Side-chain edits in a minibinder against Nocardia phage protein Gp19/Gp15/Gp42

The target was phage protein Gp19/Gp15/Gp42 from Nocardia, or possibly one domain of it: MAFATVDELEAGWRPLSQAEKDRATVLLDDAAWWLKVWFKEFGDLEALAAADEELAKGLQILSRNMVRRSMTTPVDGAGQVQQSLGPMTSTIAFRNPDGNLFVYEAERDAILTLLGVNTSGAVSMTGPGL

The starting binder was: SMLERFLMVLRRIIRKVREMIKEAGSPPGREKLRAVKELLRALIDMIKRKIAKIEREKGDRLSDEERRLIREIRRLIRELERLLAQ

Backbone model:
């Protein structure tokens, strides 16, 4: 189950065509699956979000960010995504194997805080596998 | 403690936001900063609500250390809000 709807994505961004809505539906499902994988050491993320409105809101916002970034990838070789990810690619906390869905370190830190995770002393939560 | 966790996370987030601001001289850097602002504002709101709840429930029973942590957390929240307003 996705943490955000297509309507929520539109409301925070712009009106979408039907083709864009269909694409966004798939991407929102993919984003939810990867978020559950990346945060699995903290439990069942879907169940946690169902019990915590603040976490659910954070995951909704993050899902919308992930999908909006994916859908703004330029089609030609101009590389708008490459320009957007230039110096900032070193600050990515999670990226899926296809590379089109990712989470910035600041976004991961926000979700960890919403989860109630103690991060004392640690700069990175990216131990082996994360 | 929860208060110590908020303090540490806020310090780390502020450092990362300052780095993003240095990079925001370009249109791609500005778009990255704009993209994360909504999530960080939601986090700030959660922290404010948690602190307000502690103050309501404990009142005069807050320890001196808890009072010190709350003051520092609020100072960092104001700094983060300033950074996000740019």
């Amino acid at each position: 189950m996705a943490f955000a709807t297509v309507d929520e994505l539109e409301a925070g961004w712009r009106p979408l065509s039907q083709a864009e809505k269909d694409r966004a539906t798939v991407l929102l499902d993919d984003a939810a699956w990867w978020l559950k994988v990346w945060f699995k050491e903290f439990g069942d993320l879907e169940a946690l979000a169902a019990a915590d409105e603040e976490l659910a809101k954070g995951l909704q916002i993050l899902s919308r960010n992930m999908v909006r970034r994916s859908m703004t990838t330029p089609v030609d070789g101009a590389g708008q995504v490459q320009q957007s990810l230039g110096p900032m690619t070193s600050t990515i906390a999670f990226r899926n194997p296809d590379g089109n869905l990712f989470v910035y370190e600041a976004e991961r830190d926000a979700i960890l805080t919403l989860l109630g995770v103690n991060t004392s002393g640690a700069v990175s939560m990216t131990g082996p596998g994360l | 403690s929860m208060l110590e966790r908020f303090l540490m996370v806020l310090r780390r987030i502020i450092r990362k936001v300052r780095e993003m601001i240095k990079e925001a001289g370009s249109p791609p850097g500005r778009e990255k900063l704009r993209a994360v602002k909504e999530l960080l504002r939601a986090l700030i709101d959660m922290i404010k609500r948690k602190i307000a709840k502690i103050e309501r429930e404990k009142g005069d029973r807050l320890s001196d250390e808890e009072r010190r942590l709350i003051r520092e957390i609020r100072r960092l929240i104001r700094e983060l809000e300033r950074l996000l307003a740019q």

All structures and binding effects described here came from computation, and none was measured.

The first mutant, R5K, changed an arginine in the binder's first helix that only grazed target Gly116 and Val117. Carrying R5K, the binder was predicted to bind like the parent sequence, meaning the best design so far. The lysine settled against target Asn118 and Thr119, apparently an even exchange between two long, positive side chains, and it was not kept.

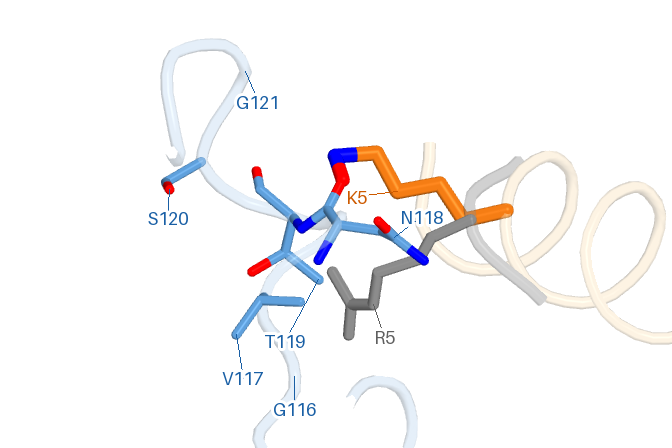
R5K near target Gly116, Val117, Asn118 and Thr119, with the old side chain gray, the new one orange and target residues blue. The close-ups each come from a single predicted structure, whose polar contacts are dashed; the discussion ignores those that don't recur across predictions.

R12K, further along that helix, replaced an arginine that lay against target Asp109 and formed a salt bridge with it. In a word, the prediction was neutral. Lysine preserved both interactions, which probably sufficed even with the like charge of target Arg108 nearby. The parent sequence kept its arginine.

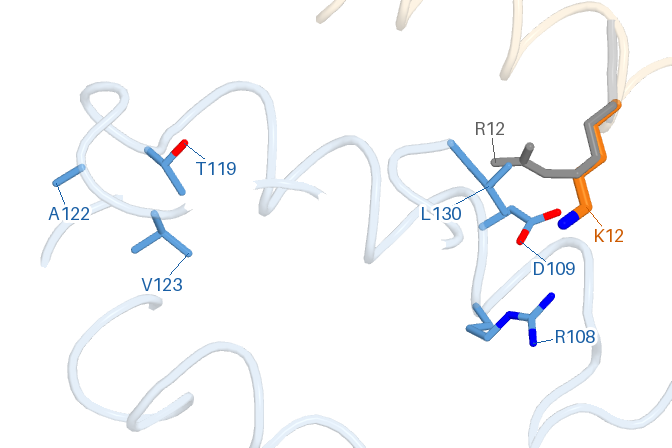
R12K with target Arg108, Asp109 and Thr119.

E38Q, in the second helix, altered a glutamate that rested on target Ile61 and paired with target Arg64. The edit was expected to weaken binding and was dropped. Glutamine only brushed those residues, and binder Ile13 lost contact with target Asp109. Since the two side chains are nearly the same size, the missing charge was the likely cause.

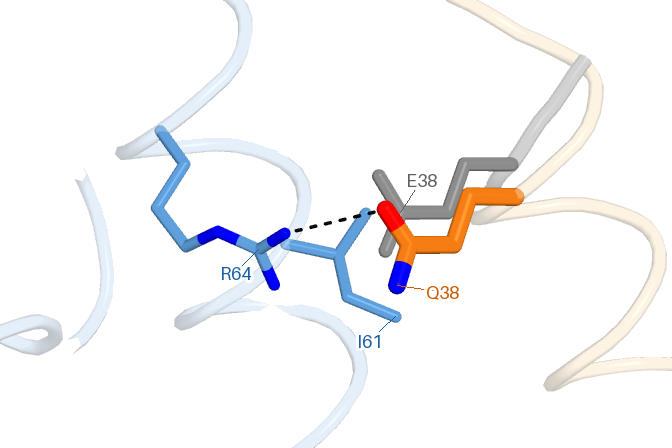
E38Q with target Ile61 and Arg64.

The next mutant combined R12Y and V36T, changing the arginine paired with target Asp109 and a second-helix valine that sat against target Glu107. Predicted affinity came back flat, and neither edit was kept. Tyrosine stayed against Asp109 with a hydrogen bond in place of the salt bridge, while threonine just reached target Ala106. Binder Phe6 and Ile13 lost their packing, and binder Lys16 its bridge to target Glu105. The contacts did not explain why these losses cost so little.

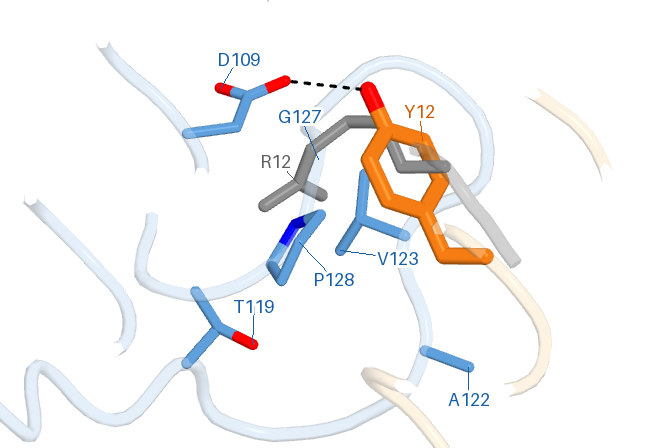
R12Y with target Asp109, Thr119 and Ala122.

A35D replaced a second-helix alanine whose link to the target was a backbone hydrogen bond with Asn65. With this edit, the binder was predicted to bind better than the parent sequence. Aspartate retained that bond, formed salt bridges with target Arg68 and Arg69, and leaned on the latter. Elsewhere, binder Arg12 gained a hydrogen bond to the backbone of target Thr119 and binder Lys32 packed against target Thr91, though binder Ile13 left target Asp109. The gain most likely came from giving a positive patch a negative partner, and A35D joined the parent sequence.

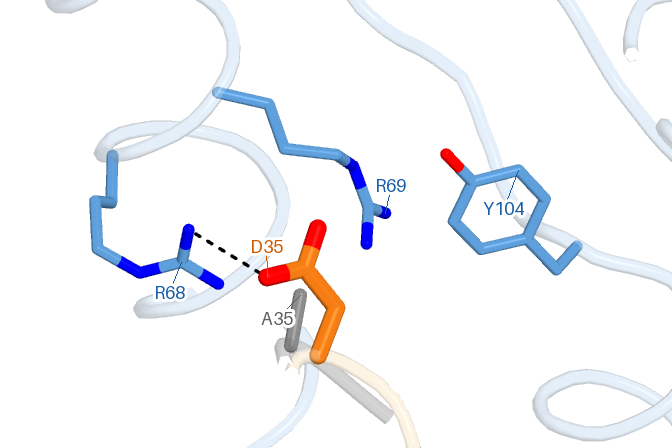
A35D with target Arg68, Arg69 and Tyr104.

K16Y and M20G came together in the first helix, where the lysine bridged target Glu105 and Asp109 and the methionine skimmed target Ala106. If I had to sum up the prediction in a word, it would be neutral. Tyrosine lay across Glu105 and Ala106, glycine made no lasting contact, and binder Lys32 let go of target Thr91. New packing and relief of the repulsion from target Arg108 may have offset the lost bridges. Neither edit went forward.

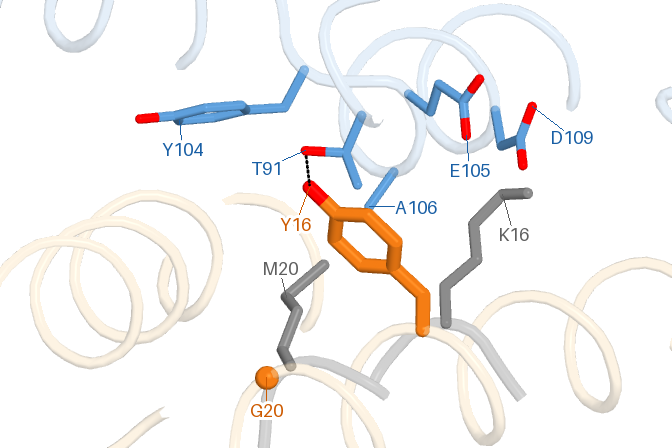
K16Y and M20G with target Tyr104, Glu105, Ala106 and Asp109.

R5I returned to binder Arg5, now in glancing contact with target Gly116, Val117 and Asn118. This edit was expected to weaken binding greatly and was discarded. Isoleucine met target Met125, and binder Arg12 lost its hydrogen bond to target Thr119. Given that lysine had been tolerated, the position may favor a positive or at least polar side chain, but the contacts did not account for so large a drop.

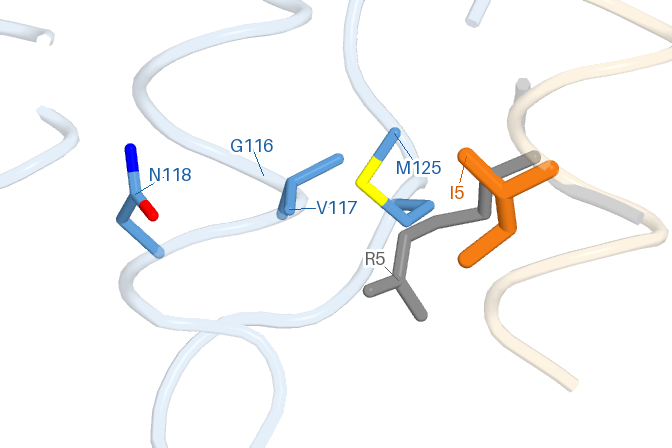
R5I with target Gly116, Val117, Asn118 and Met125.

R49Y exchanged a second-helix arginine that lay along target Glu54 and formed a salt bridge with it. Computed affinity went down, so the arginine stayed. Tyrosine hardly reached Glu54, and the bond from binder Arg12 to target Thr119 disappeared. Binder Phe6 and Met46 picked up target Val117, but that apparently could not replace the charge pair.

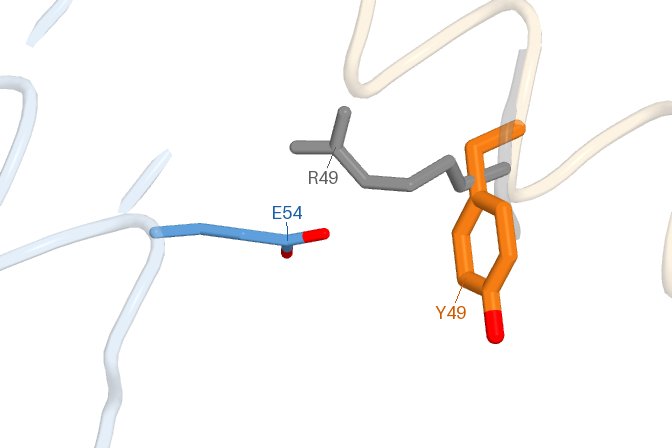
R49Y with target Glu54.

E23I changed a glutamate late in the first helix that rested against target Met88. Carrying it, the binder was predicted to bind much as the parent sequence did, and it was not adopted. Isoleucine sat on target Pro87 instead. Binder Ile13 regained target Asp109, while binder Arg12 and Lys32 gave up their recently acquired contacts, so the changes may simply have balanced.

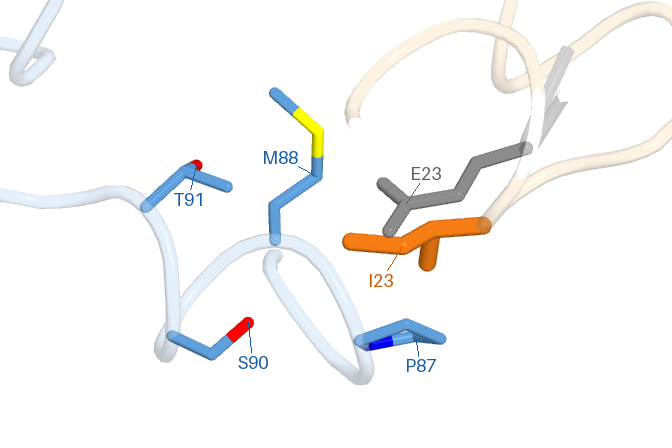
E23I with target Pro87, Met88, Ser90 and Thr91.

A42F replaced a second-helix alanine that scarcely reached target Ile61. The prediction, in a word, was better. The ring packed against target Glu54, Lys57, Gly58, Ile61 and Leu114, probably filling space left open over the glycine and burying nonpolar surface. The binder also shifted on the target: its Phe6, Ile13 and Glu23 gained packing, while its Arg12 lost target Thr119 and its Lys32 lost target Thr91. Some of the benefit may therefore have come from the new seating. A42F was carried forward.

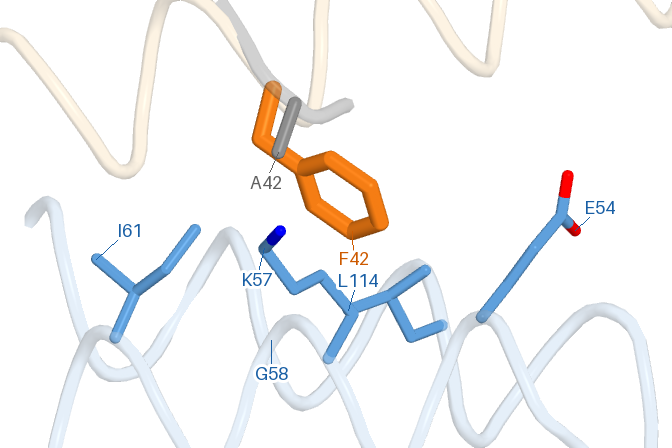
A42F with target Glu54, Lys57, Gly58, Ile61 and Leu114.

F42M then swapped that ring, seated between target Gly58, Ile61 and Leu114, for methionine. The edit was expected to weaken binding. Methionine reached the same neighbors except Gly58, which suggested that a broad, rigid ring covered this hollow better than either a thin, flexible chain or the original methyl group. Phenylalanine remained.

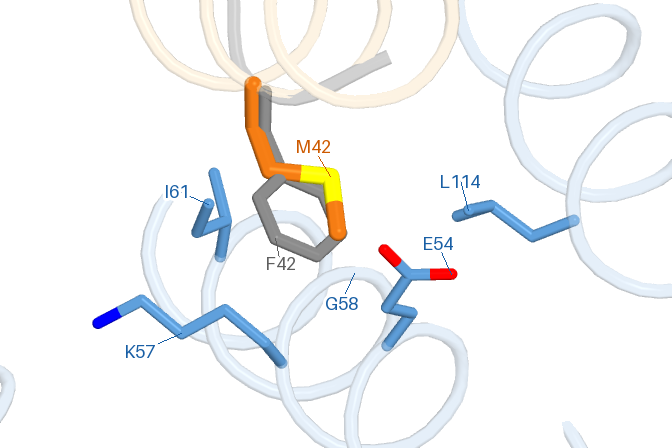
F42M with target Glu54, Lys57, Gly58, Ile61 and Leu114.

K32M and M46F were made together in the second helix, where the lysine lay against target Met88 and Tyr104 and the methionine against target Leu114. Predicted affinity went up, and both entered the parent sequence. Binder Met32 kept the lysine's partners, and binder Phe46 touched target Glu54 as well as Leu114. Binder Phe6 lost target Val117, and binder Lys50 lost a salt bridge to Glu54. Removing a charge from nonpolar surroundings could have helped, as could the larger ring, but neither edit was tested alone.

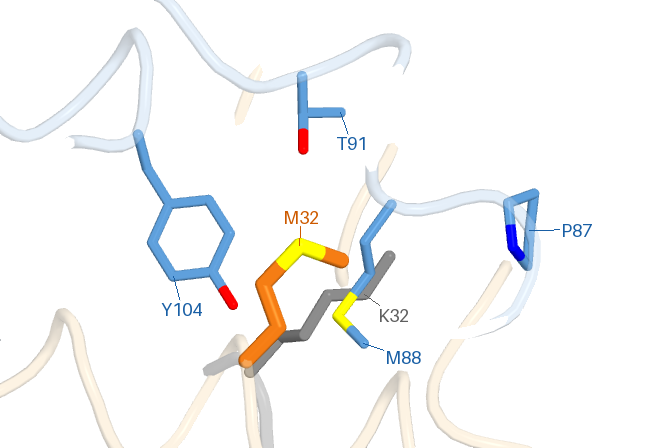
K32M with target Pro87, Met88, Thr91 and Tyr104.

L43V shortened a second-helix leucine that contacted target Ala110 and Thr113. With valine there, the binder was predicted to match the parent sequence, which stayed unchanged. Valine held both partners and added target Leu114, while binder Phe46 and Ile47 closed onto Thr113. The neighbors seemed to make up for the smaller side chain.

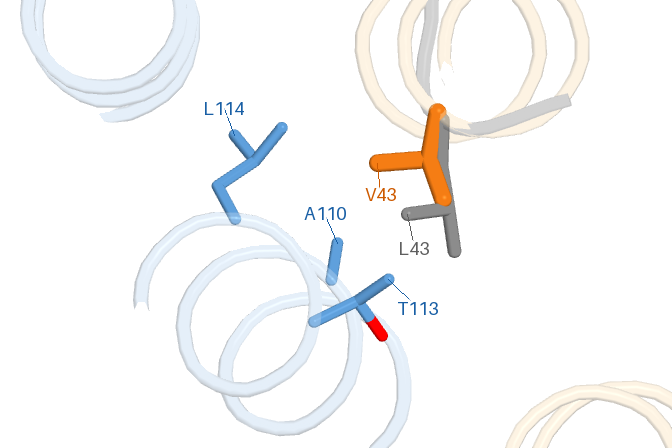
L43V with target Ala110, Thr113 and Leu114.

F46R put arginine in place of the binder ring lying on target Glu54 and Leu114. My one word for the predicted binding would be worse, and the edit was left behind. Arginine touched the same residues but formed no salt bridge with Glu54, and extra packing by binder Phe6 and Leu43 did not rescue it. A likely cost was placing an unpaired charge against the target leucine, where methionine and phenylalanine had offered nonpolar surface.

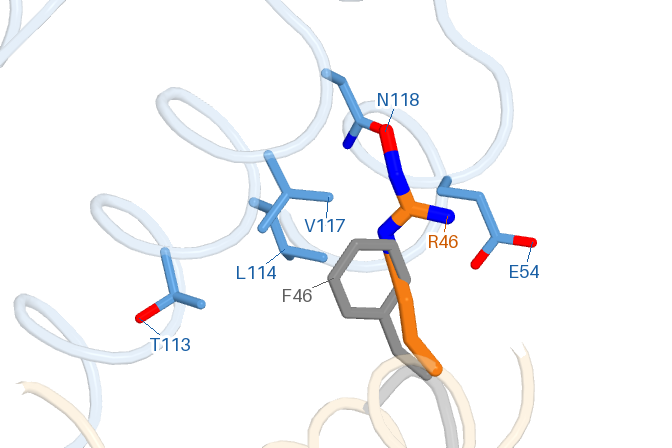
F46R with target Glu54, Thr113 and Leu114.

K50S trimmed a second-helix lysine that by now only brushed target Glu54. It was expected to leave binding as it was. Serine had no persistent contact with the target, suggesting that the lysine contributed little in this setting, and the edit was not kept.

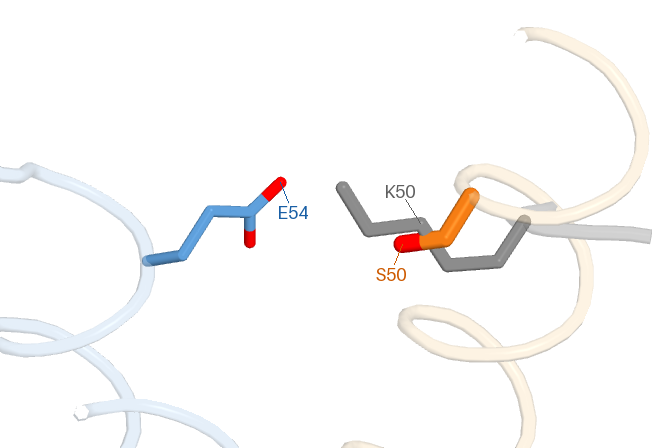
K50S with target Glu54.

E23R reversed the charge of binder Glu23, then in marginal contact with target Pro87. Modelled affinity stayed level, and so the glutamate remained. Arginine lay against target Met88. With acidic, nonpolar and basic residues all faring alike, the position appeared to have little chemical preference.

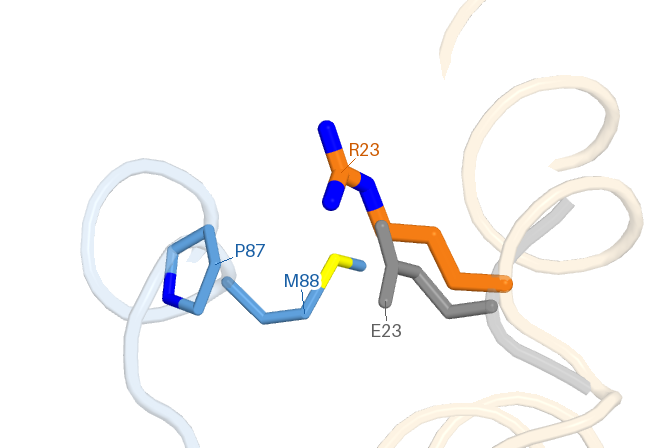
E23R with target Pro87 and Met88.

M32I replaced the binder methionine resting on target Met88 and Tyr104. Carrying M32I, the binder was predicted to bind like the parent sequence. Isoleucine kept both contacts, and binder Met20 also reached Met88, so either nonpolar side chain seemed adequate. Methionine was retained.

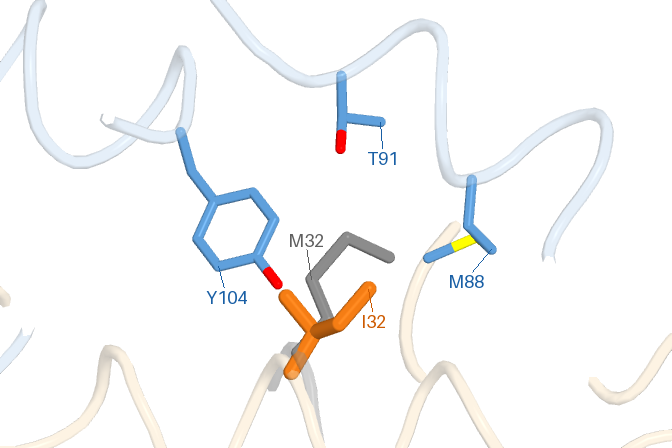
M32I with target Met88, Thr91 and Tyr104.

The best design overall carried K32M, A35D, A42F and M46F. It was predicted to bind far better than the starting binder, with a confidently modelled interface.

Its sequence was: SMLERFLMVLRRIIRKVREMIKEAGSPPGREMLRDVKELLRFLIDFIKRKIAKIEREKGDRLSDEERRLIREIRRLIRELERLLAQ

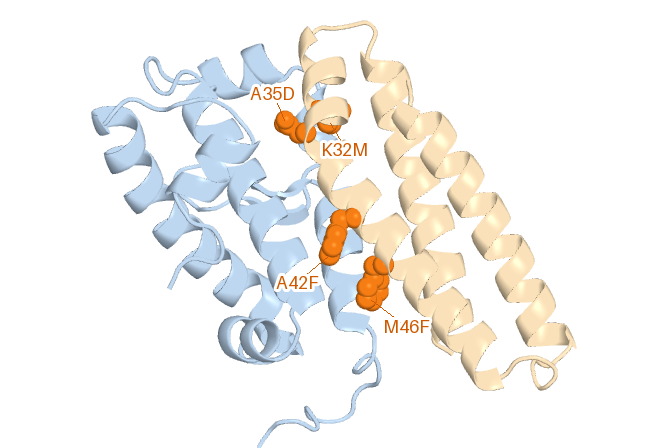
The whole final complex, with the target pale blue, the binder pale orange and the side chains changed by K32M, A35D, A42F and M46F as orange spheres.

Against this target, the predictions favored a nonpolar stripe along the binder's second helix, bordered by matched charges. Binder Leu39, Phe42, Leu43 and Phe46 covered the target surface around Gly58, Ile61, Ala110, Thr113 and Leu114. Position 42 did best with an aromatic ring, position 46 did better with phenylalanine than arginine, and position 43 accepted leucine or valine. At position 32, methionine or isoleucine suited target Met88 and Tyr104. The favored charges were acids at binder position 35, facing target Arg68 and Arg69, and at 38, facing target Arg64, with an arginine at 49 facing target Glu54.

On the first helix, binder Arg12 and Lys16 paired with target Asp109 but tolerated the replacements tried, and position 23 was permissive, as was 50 on the second helix. The predictions argued against removing the charge at 38 or 49, using a smaller side chain at 42, putting arginine at 46, or trading the basic residue at 5 for isoleucine.